The surface this binder covers lies mostly on two helical stretches of its target, a response regulator receiver from Thermodesulfobacteriota. The binder is a nanobody. All structures and binding outcomes here come from computation, and none has been measured.

Target sequence: MNKSIRVLVVDDEDRFRENIVRILNDCGLEAEGAEDGEQALNLVKEYEFDVILLDMKMPGLSGEGTLRSMRSTGIDAEVVVLTGHASVSGALSMMELGAFDYLLKPASVSEMLRKVKLAGEKKRQRNKRSASRNMKSDMD

Starting nanobody: EVQLVESGGGLVQAGGSLRLSCVASGITIRDLNLAWYRQPPGNERDWVATILDDWINYADSVKGRFTVSRDNAKNTLYLQMNSLEPEDTATYYCWDYDNEIWGQGTLVTVSS

In silico complex, binder last:
Amino acid sequence: MNKSIRVLVVDDEDRFRENIVRILNDCGLEAEGAEDGEQALNLVKEYEFDVILLDMKMPGLSGEGTLRSMRSTGIDAEVVVLTGHASVSGALSMMELGAFDYLLKPASVSEMLRKVKLAGEKKRQRNKRSASRNMKSDMD
Amino acid sequence: EVQLVESGGGLVQAGGSLRLSCVASGITIRDLNLAWYRQPPGNERDWVATILDDWINYADSVKGRFTVSRDNAKNTLYLQMNSLEPEDTATYYCWDYDNEIWGQGTLVTVSS
């Protein structure tokens, strides 16, 4: 069964995070929130996500720290970084850590949704291409 | 200053149809990410439908009966409501996700 793109939204600002989760769910995706990096790390160990929207600036474990931990434990969800204008150089740093893309806050809902869909499609296409390549090779 | 004004509500018999309008001012509706919500008497607001660009989604309770569309020339979002049921009785609101702005609402009453 082809399931909806599953998204984790990681941001310490409750109103912003809850609004994004609501928008994504209203659009038919499967979204949930994490209020900090530690909660996000716990969730990704227990559940598989296609896309993670990850805030750069959080108290405690930062967005960069969270991404480093995810990659070190083999989490391959596509990450879209949320950043303010003053933090763009930090977002570029996270691109070097393998983030899919970034969004400048405040981003329009349409821009956010487009990047989430592209990231999710990349994650799912990567898995399907691997499966198809194996099937095609077997038939040859 | 973005404002959303709903209209088109009224009294209708079960099985009937209504078309609600949400007119935006202060911003072009083509650029808005909008939803319809409704508040039944004495209850909380419930999500009805969402439109973002060409992505449209509906609550299960209204699928197949309600249709969302835009008219960019009139800067208006529409909710076409067919096969109305008494459970659809509510004040209907337009919501702008980006600006977090509610309209004032328009009352729909469906009699049996």

Numbering is sequential along each chain and follows no antibody scheme. At the start, the binder's CDR2 lies against target D26, C27, L29, V109, S110, L113 and K117. CDR1 reaches target S110, CDR3 meets N19, I23, D26 and V109, and the framework also touches D26. Each variant carries substitutions in the binder and is compared with the incumbent, the best design so far.

## Variant 1

Could L52F, W55M and Y97L give the binder a tighter predicted hold?

Prediction: No, a looser one, so the starting design stays. In that design, L52 and W55 share a patch around target C27 and L113, while Y97 rests on target I23 and hydrogen-bonds to D26. Leucine cannot make that side-chain bond, but the variant has no reliable placement, and no single substitution can be blamed.

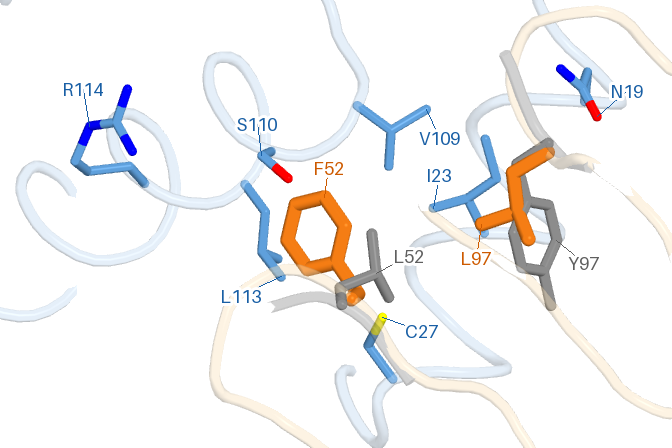
L52F and Y97L laid onto the earlier pose, with old side chains gray, new ones orange and target residues, including I23, C27 and L113, blue. The close-ups each come from a single predicted structure, whose polar contacts are dashed; only those that persist from model to model count as bonds in the text.

## Variant 2

How does T50E compare with the incumbent?

Prediction: It probably underperforms and is dropped. Binder T50 sits against target D26. Glutamate would bring a longer, negative side chain next to that acid, so repulsion or crowding is plausible, although the new contacts are uncertain.

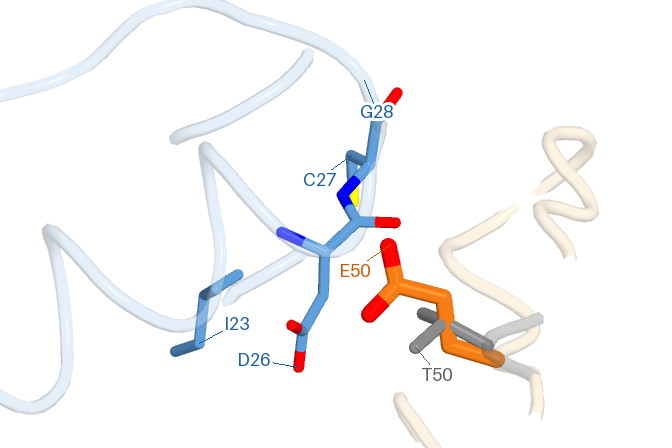
T50E laid onto the earlier pose, near target D26 and C27.

## Variant 3

If L52F is the only difference from the incumbent, does modelled binding remain the same?

Prediction: No, it is expected to increase, and this variant becomes the incumbent. Leucine touches target C27, V109 and L113, whereas phenylalanine lies along S110, L113 and R114. Binder D53 trades its hydrogen bond to target S110 for a salt bridge with R114, and binder D54 gains one with target K117. In CDR3, Y97 shifts its packing from target D26 to V109, which binder D98 stops resting against.

The larger ring may seat CDR2 so that its acids reach the target's basic residues. The setback in variant 1 therefore seems to stem from W55M, Y97L or the combination.

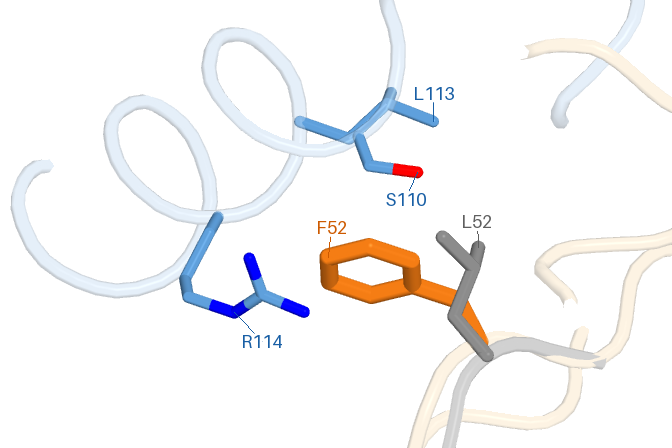
L52F beside target S110, L113 and R114, with the old binder laid onto the new pose.

## Variant 4

Do F52Q, D53E and Y97W make this a better binder?

Prediction: No, a far worse one is expected. The substitutions alter the ring on target S110, L113 and R114, the acid paired with R114, and the tyrosine against I23 and V109. Losing the phenylalanine may matter, but the variant cannot be positioned with confidence and the effects are entangled.

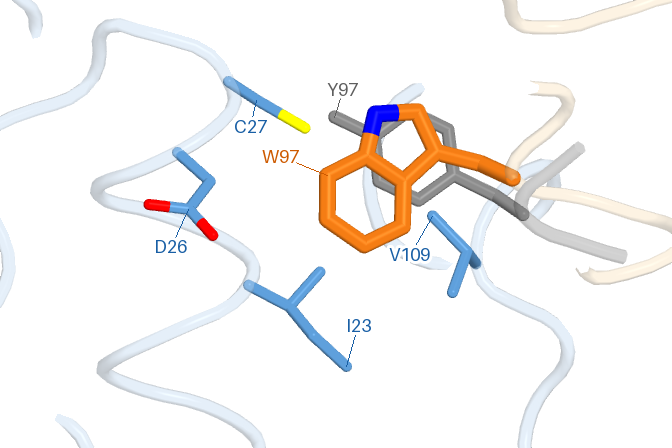
Y97W with target I23, D26, C27 and V109.

## Variant 5

Briefly, what do F52N, Y97F and D98R do to computed binding?

Prediction: They impair it greatly. In the incumbent, D98 hydrogen-bonds to the side chain and backbone of target S110. Arginine reverses its charge and adds length, while position 52 loses its ring and position 97 its hydroxyl. Any of these could contribute, and no dependable complex emerges to distinguish them.

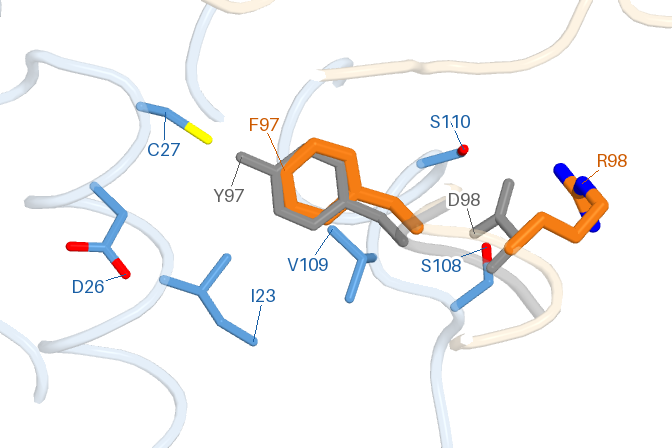
Y97F and D98R laid onto the earlier pose, near target I23, D26, V109 and S110.

## Variant 6

Would swapping the incumbent for the N33Y, F52V and D98Y variant improve the design?

Prediction: No, it is a large setback, and the binder's placement is unclear. Binder N33 and D98 both hydrogen-bond to target S110 in the incumbent. Two tyrosines may crowd that small serine, while valine probably covers less of the helix than F52 does.

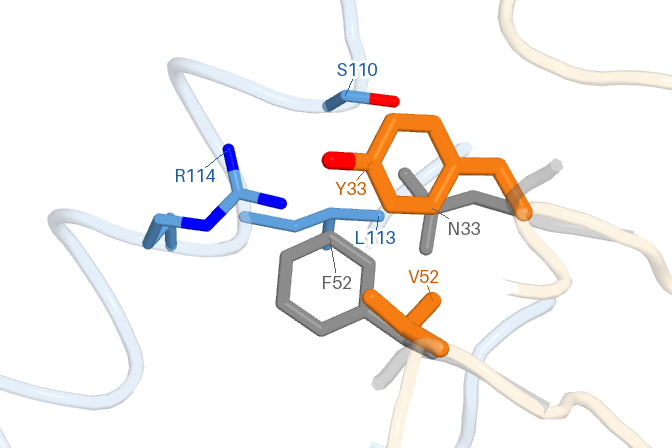
F52V and N33Y laid onto the earlier pose, near target S110, L113 and R114.

## Variant 7

Could F52T, D54N and D98V tighten the modelled hold on the target?

Prediction: No, they loosen it. Binder T52 keeps only target L113 from the ring's patch. N54 also leans on L113, giving up the salt bridge to target K117, and V98 merely grazes target V109 where aspartate bonds to S110. Binder D53 loses its bridge to target R114 too.

Binder W95 gains target R22, and Y97 exchanges target V109 for N19 and D26, but these contacts apparently fail to compensate.

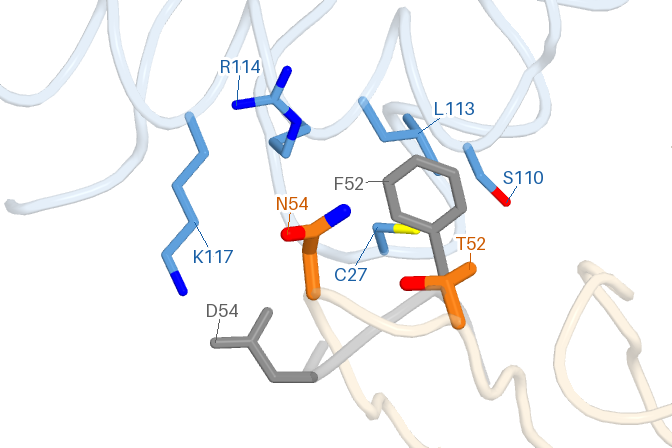
F52T and D54N near target L113, R114 and K117, with the old binder laid onto the new pose.

## Variant 8

How does a binder with R30S, D31W and L32M fare against the incumbent?

Prediction: It probably outperforms it by a wide margin, and all three substitutions carry forward. None of the original residues, all in CDR1, touches the target steadily. S30 still does not, while W31 brushes target S110 and R114, and M32 brushes S110.

Nearby, binder N33 gains packing on target L113 and now bonds to S110 through backbone. Binder D53 moves its salt bridge from target R114 to K117. The loop may settle differently, but these modest contacts do not explain so large a gain or identify its source.

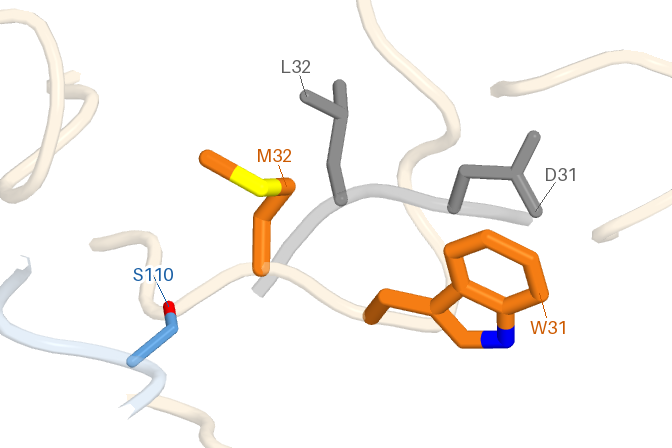
D31W and L32M beside target S110.

## Variant 9

If N33R, F52N and I56V are the only differences, does predicted binding stay the same?

Prediction: No, it falls sharply, with no trustworthy bound arrangement. In the incumbent, N33 nestles against target V109 and L113, F52 covers the adjoining helix surface, and I56 only skims target C27. A long, charged arginine and a small, polar asparagine probably suit the surface around L113 poorly.

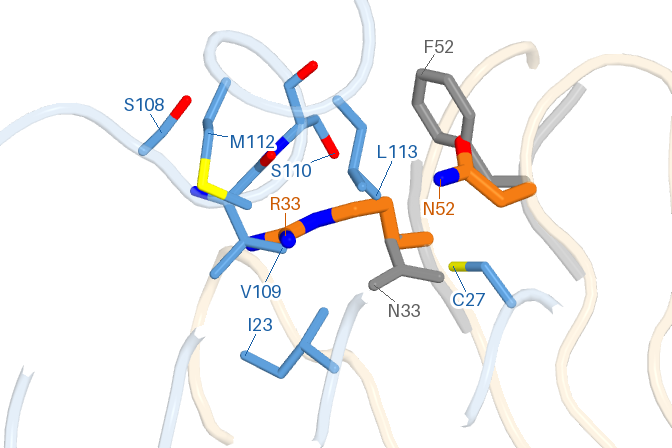
N33R and F52N laid onto the earlier pose, near target V109, S110 and L113.

## Variant 10

Does D53E make the nanobody a better binder?

Prediction: No, it is expected to be about the same, so D53 stays. Aspartate pairs with target K117, and the longer glutamate reaches both R114 and K117. Binder D98 also gains packing on target V109. The extra salt bridge may be offset by the cost of ordering a flexible side chain and stripping water from the charges.

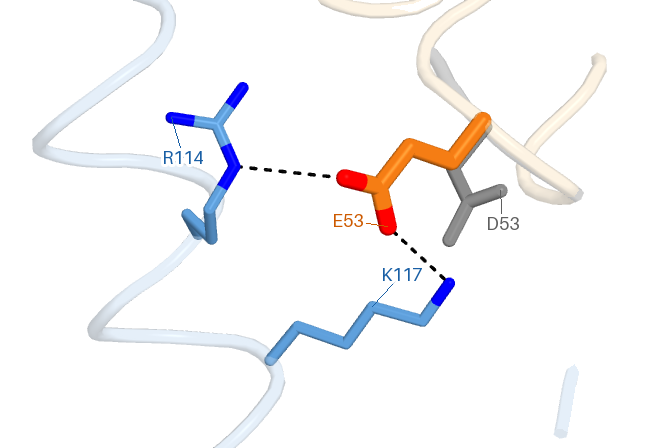
D53E with target R114 and K117.

## Variant 11

In short, how does T50Y affect modelled binding?

Prediction: It impairs it severely. The incumbent's threonine fits against target D26 and C27, whereas the tyrosine variant finds no convincing fit. Both side chains carry a hydroxyl, so the bulk of the ring is the likelier problem.

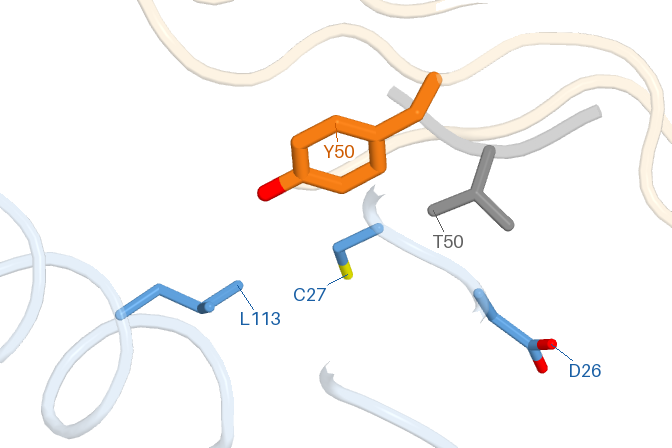
T50Y with target D26, C27 and L113.

## Variant 12

Would replacing the incumbent with the W55I variant be an improvement?

Prediction: No, a major setback. Binder W55 spreads across target I5, L29, L113 and K117. Isoleucine's contacts cannot be assigned reliably, but it is also hydrophobic, which suggests that this patch calls for the breadth of tryptophan's flat ring system.

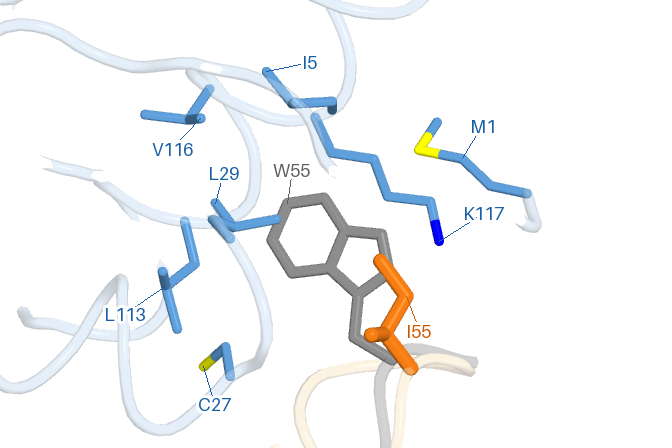
W55I laid onto the earlier pose, near target I5, L29, L113 and K117.

## Variant 13

Could T50F give the binder a firmer computed grip?

Prediction: No, a much looser one. Phenylalanine replaces the threonine lying on target D26 and C27, and the binder's position again becomes doubtful. Rings with and without a hydroxyl fare badly here, supporting the inference that space is limited.

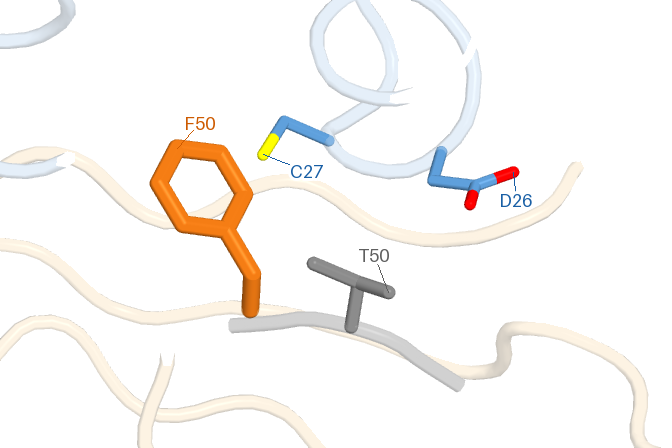
T50F with target D26 and C27.

## Variant 14

How does N33V measure up to the incumbent?

Prediction: It probably outperforms it, and becomes the new incumbent. Asparagine touches target V109 and L113 and has a backbone hydrogen bond to S110. Valine lacks that bond but packs against all three, although binder W55 loses contact with target L113. A compact, nonpolar side chain plausibly suits this spot because it avoids burying an amide against hydrocarbon.

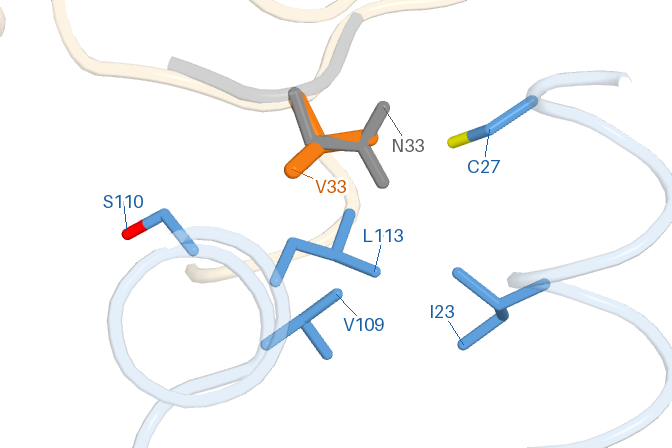
N33V with target residues including V109, S110 and L113.

## Variant 15

With W55D as the sole difference, is predicted binding unchanged?

Prediction: No, it drops steeply. Aspartate forms a salt bridge with target K117 but gives up tryptophan's packing on I5, L29 and K117. Binder D53 and D54 both lose their own bridges to that lysine. The new acid seems to compete for an occupied partner while leaving the nonpolar patch uncovered.

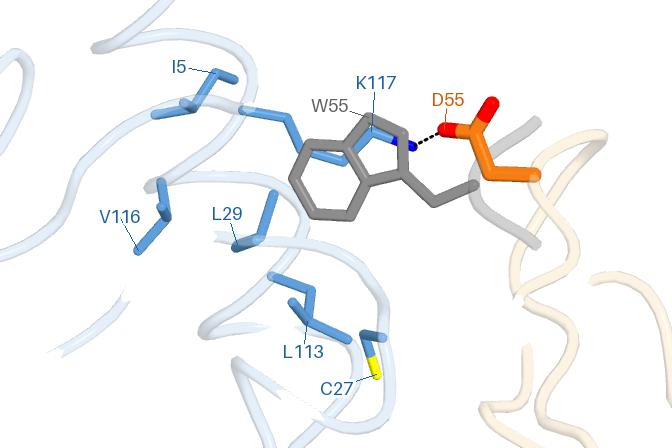
W55D with target residues including I5, L29 and K117.

## Variant 16

Do V33T, T50H and Y97T yield a better binder?

Prediction: No, the computed binding is far worse. Binder T33 keeps target V109 and L113 and adds hydrogen bonds to S110. H50 still meets target D26 and C27, while T97 retains target V109 but loses I23 and the hydrogen bond to D26. Elsewhere, binder W55 gains target L113 and V116, and D98 gains packing on target S108.

The lost tyrosine, a crowded histidine or polarity at position 33 might each outweigh those gains, and the contacts do not settle which.

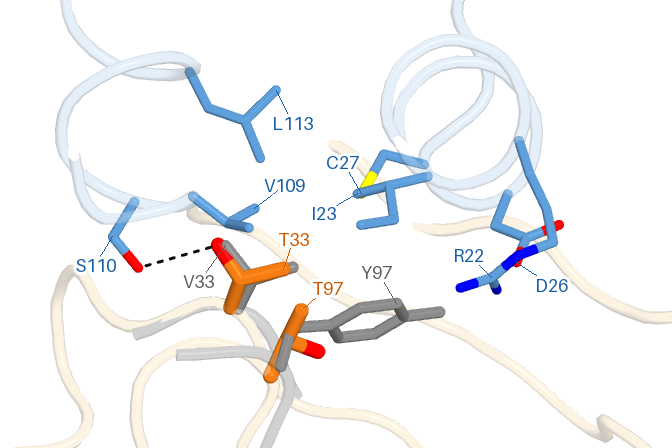
V33T and Y97T with target residues including I23, D26, V109 and S110.

## Variant 17

Briefly, what does I56V mean for modelled binding?

Prediction: Essentially no effect, so I56 stays. Isoleucine only glances off target C27, and valine makes no lasting contact. Trimming one carbon from so peripheral a residue apparently costs little.

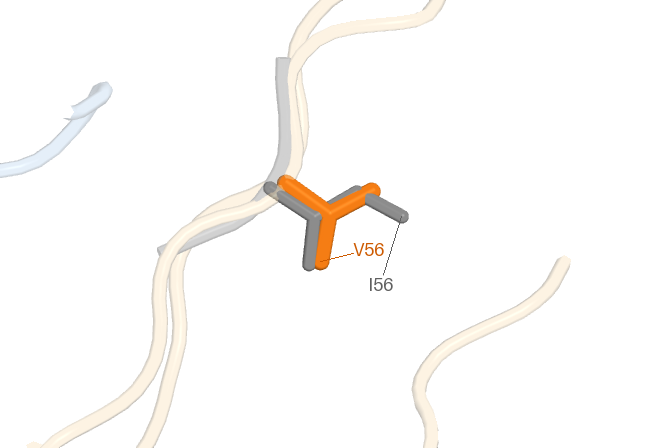
I56V, with no target residue close enough to be drawn.

## The resulting design

Which design comes out best overall?

Variant 14 does, and it is predicted to be far better than the start, with a confidently modelled interface. It carries R30S, D31W, L32M, N33V and L52F.

Final nanobody: EVQLVESGGGLVQAGGSLRLSCVASGITISWMVLAWYRQPPGNERDWVATIFDDWINYADSVKGRFTVSRDNAKNTLYLQMNSLEPEDTATYYCWDYDNEIWGQGTLVTVSS

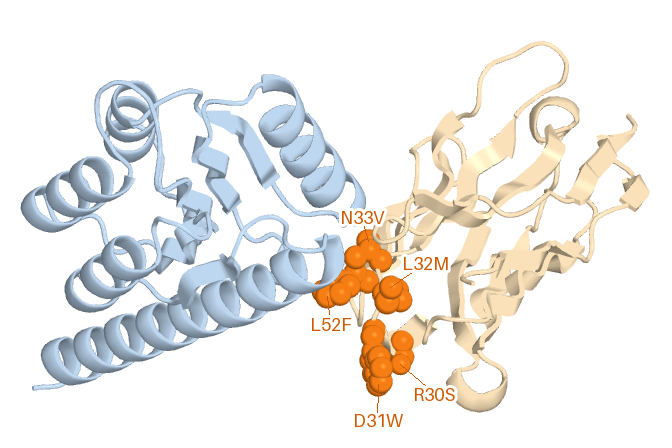
The whole final complex, with the target pale blue, the binder pale orange and side chains that differ from the start as orange spheres.

## The target's preferences

What does this target want from a binder?

The predictions favor nonpolar side chains matched in size to their sites: a compact valine at binder position 33 against target V109, S110 and L113, phenylalanine at 52 along S110, L113 and R114, and a broad tryptophan at 55 over I5, L29 and K117. They also favor S30, W31 and M32 as a set, with the backbone of W31 bonding to target R114 in the final model.

Around this core, the favored design pairs binder acids at 53 and 54 with target K117, and either aspartate or glutamate serves at 53. It keeps a small T50 against target D26 and C27. Binder Y97 covers target I23 and V109 and bonds to D26, while binder D98 hydrogen-bonds along target S108 to S110. Positions 54, 97 and 98 change only alongside others, so their individual worth is less certain. Binder W47 and N57 also meet the target around D26 but are untested.

The predictions argue against bulky or acidic residues at 50, replacing the rings at 52 and 55 with smaller side chains, and trading broad packing for another salt bridge.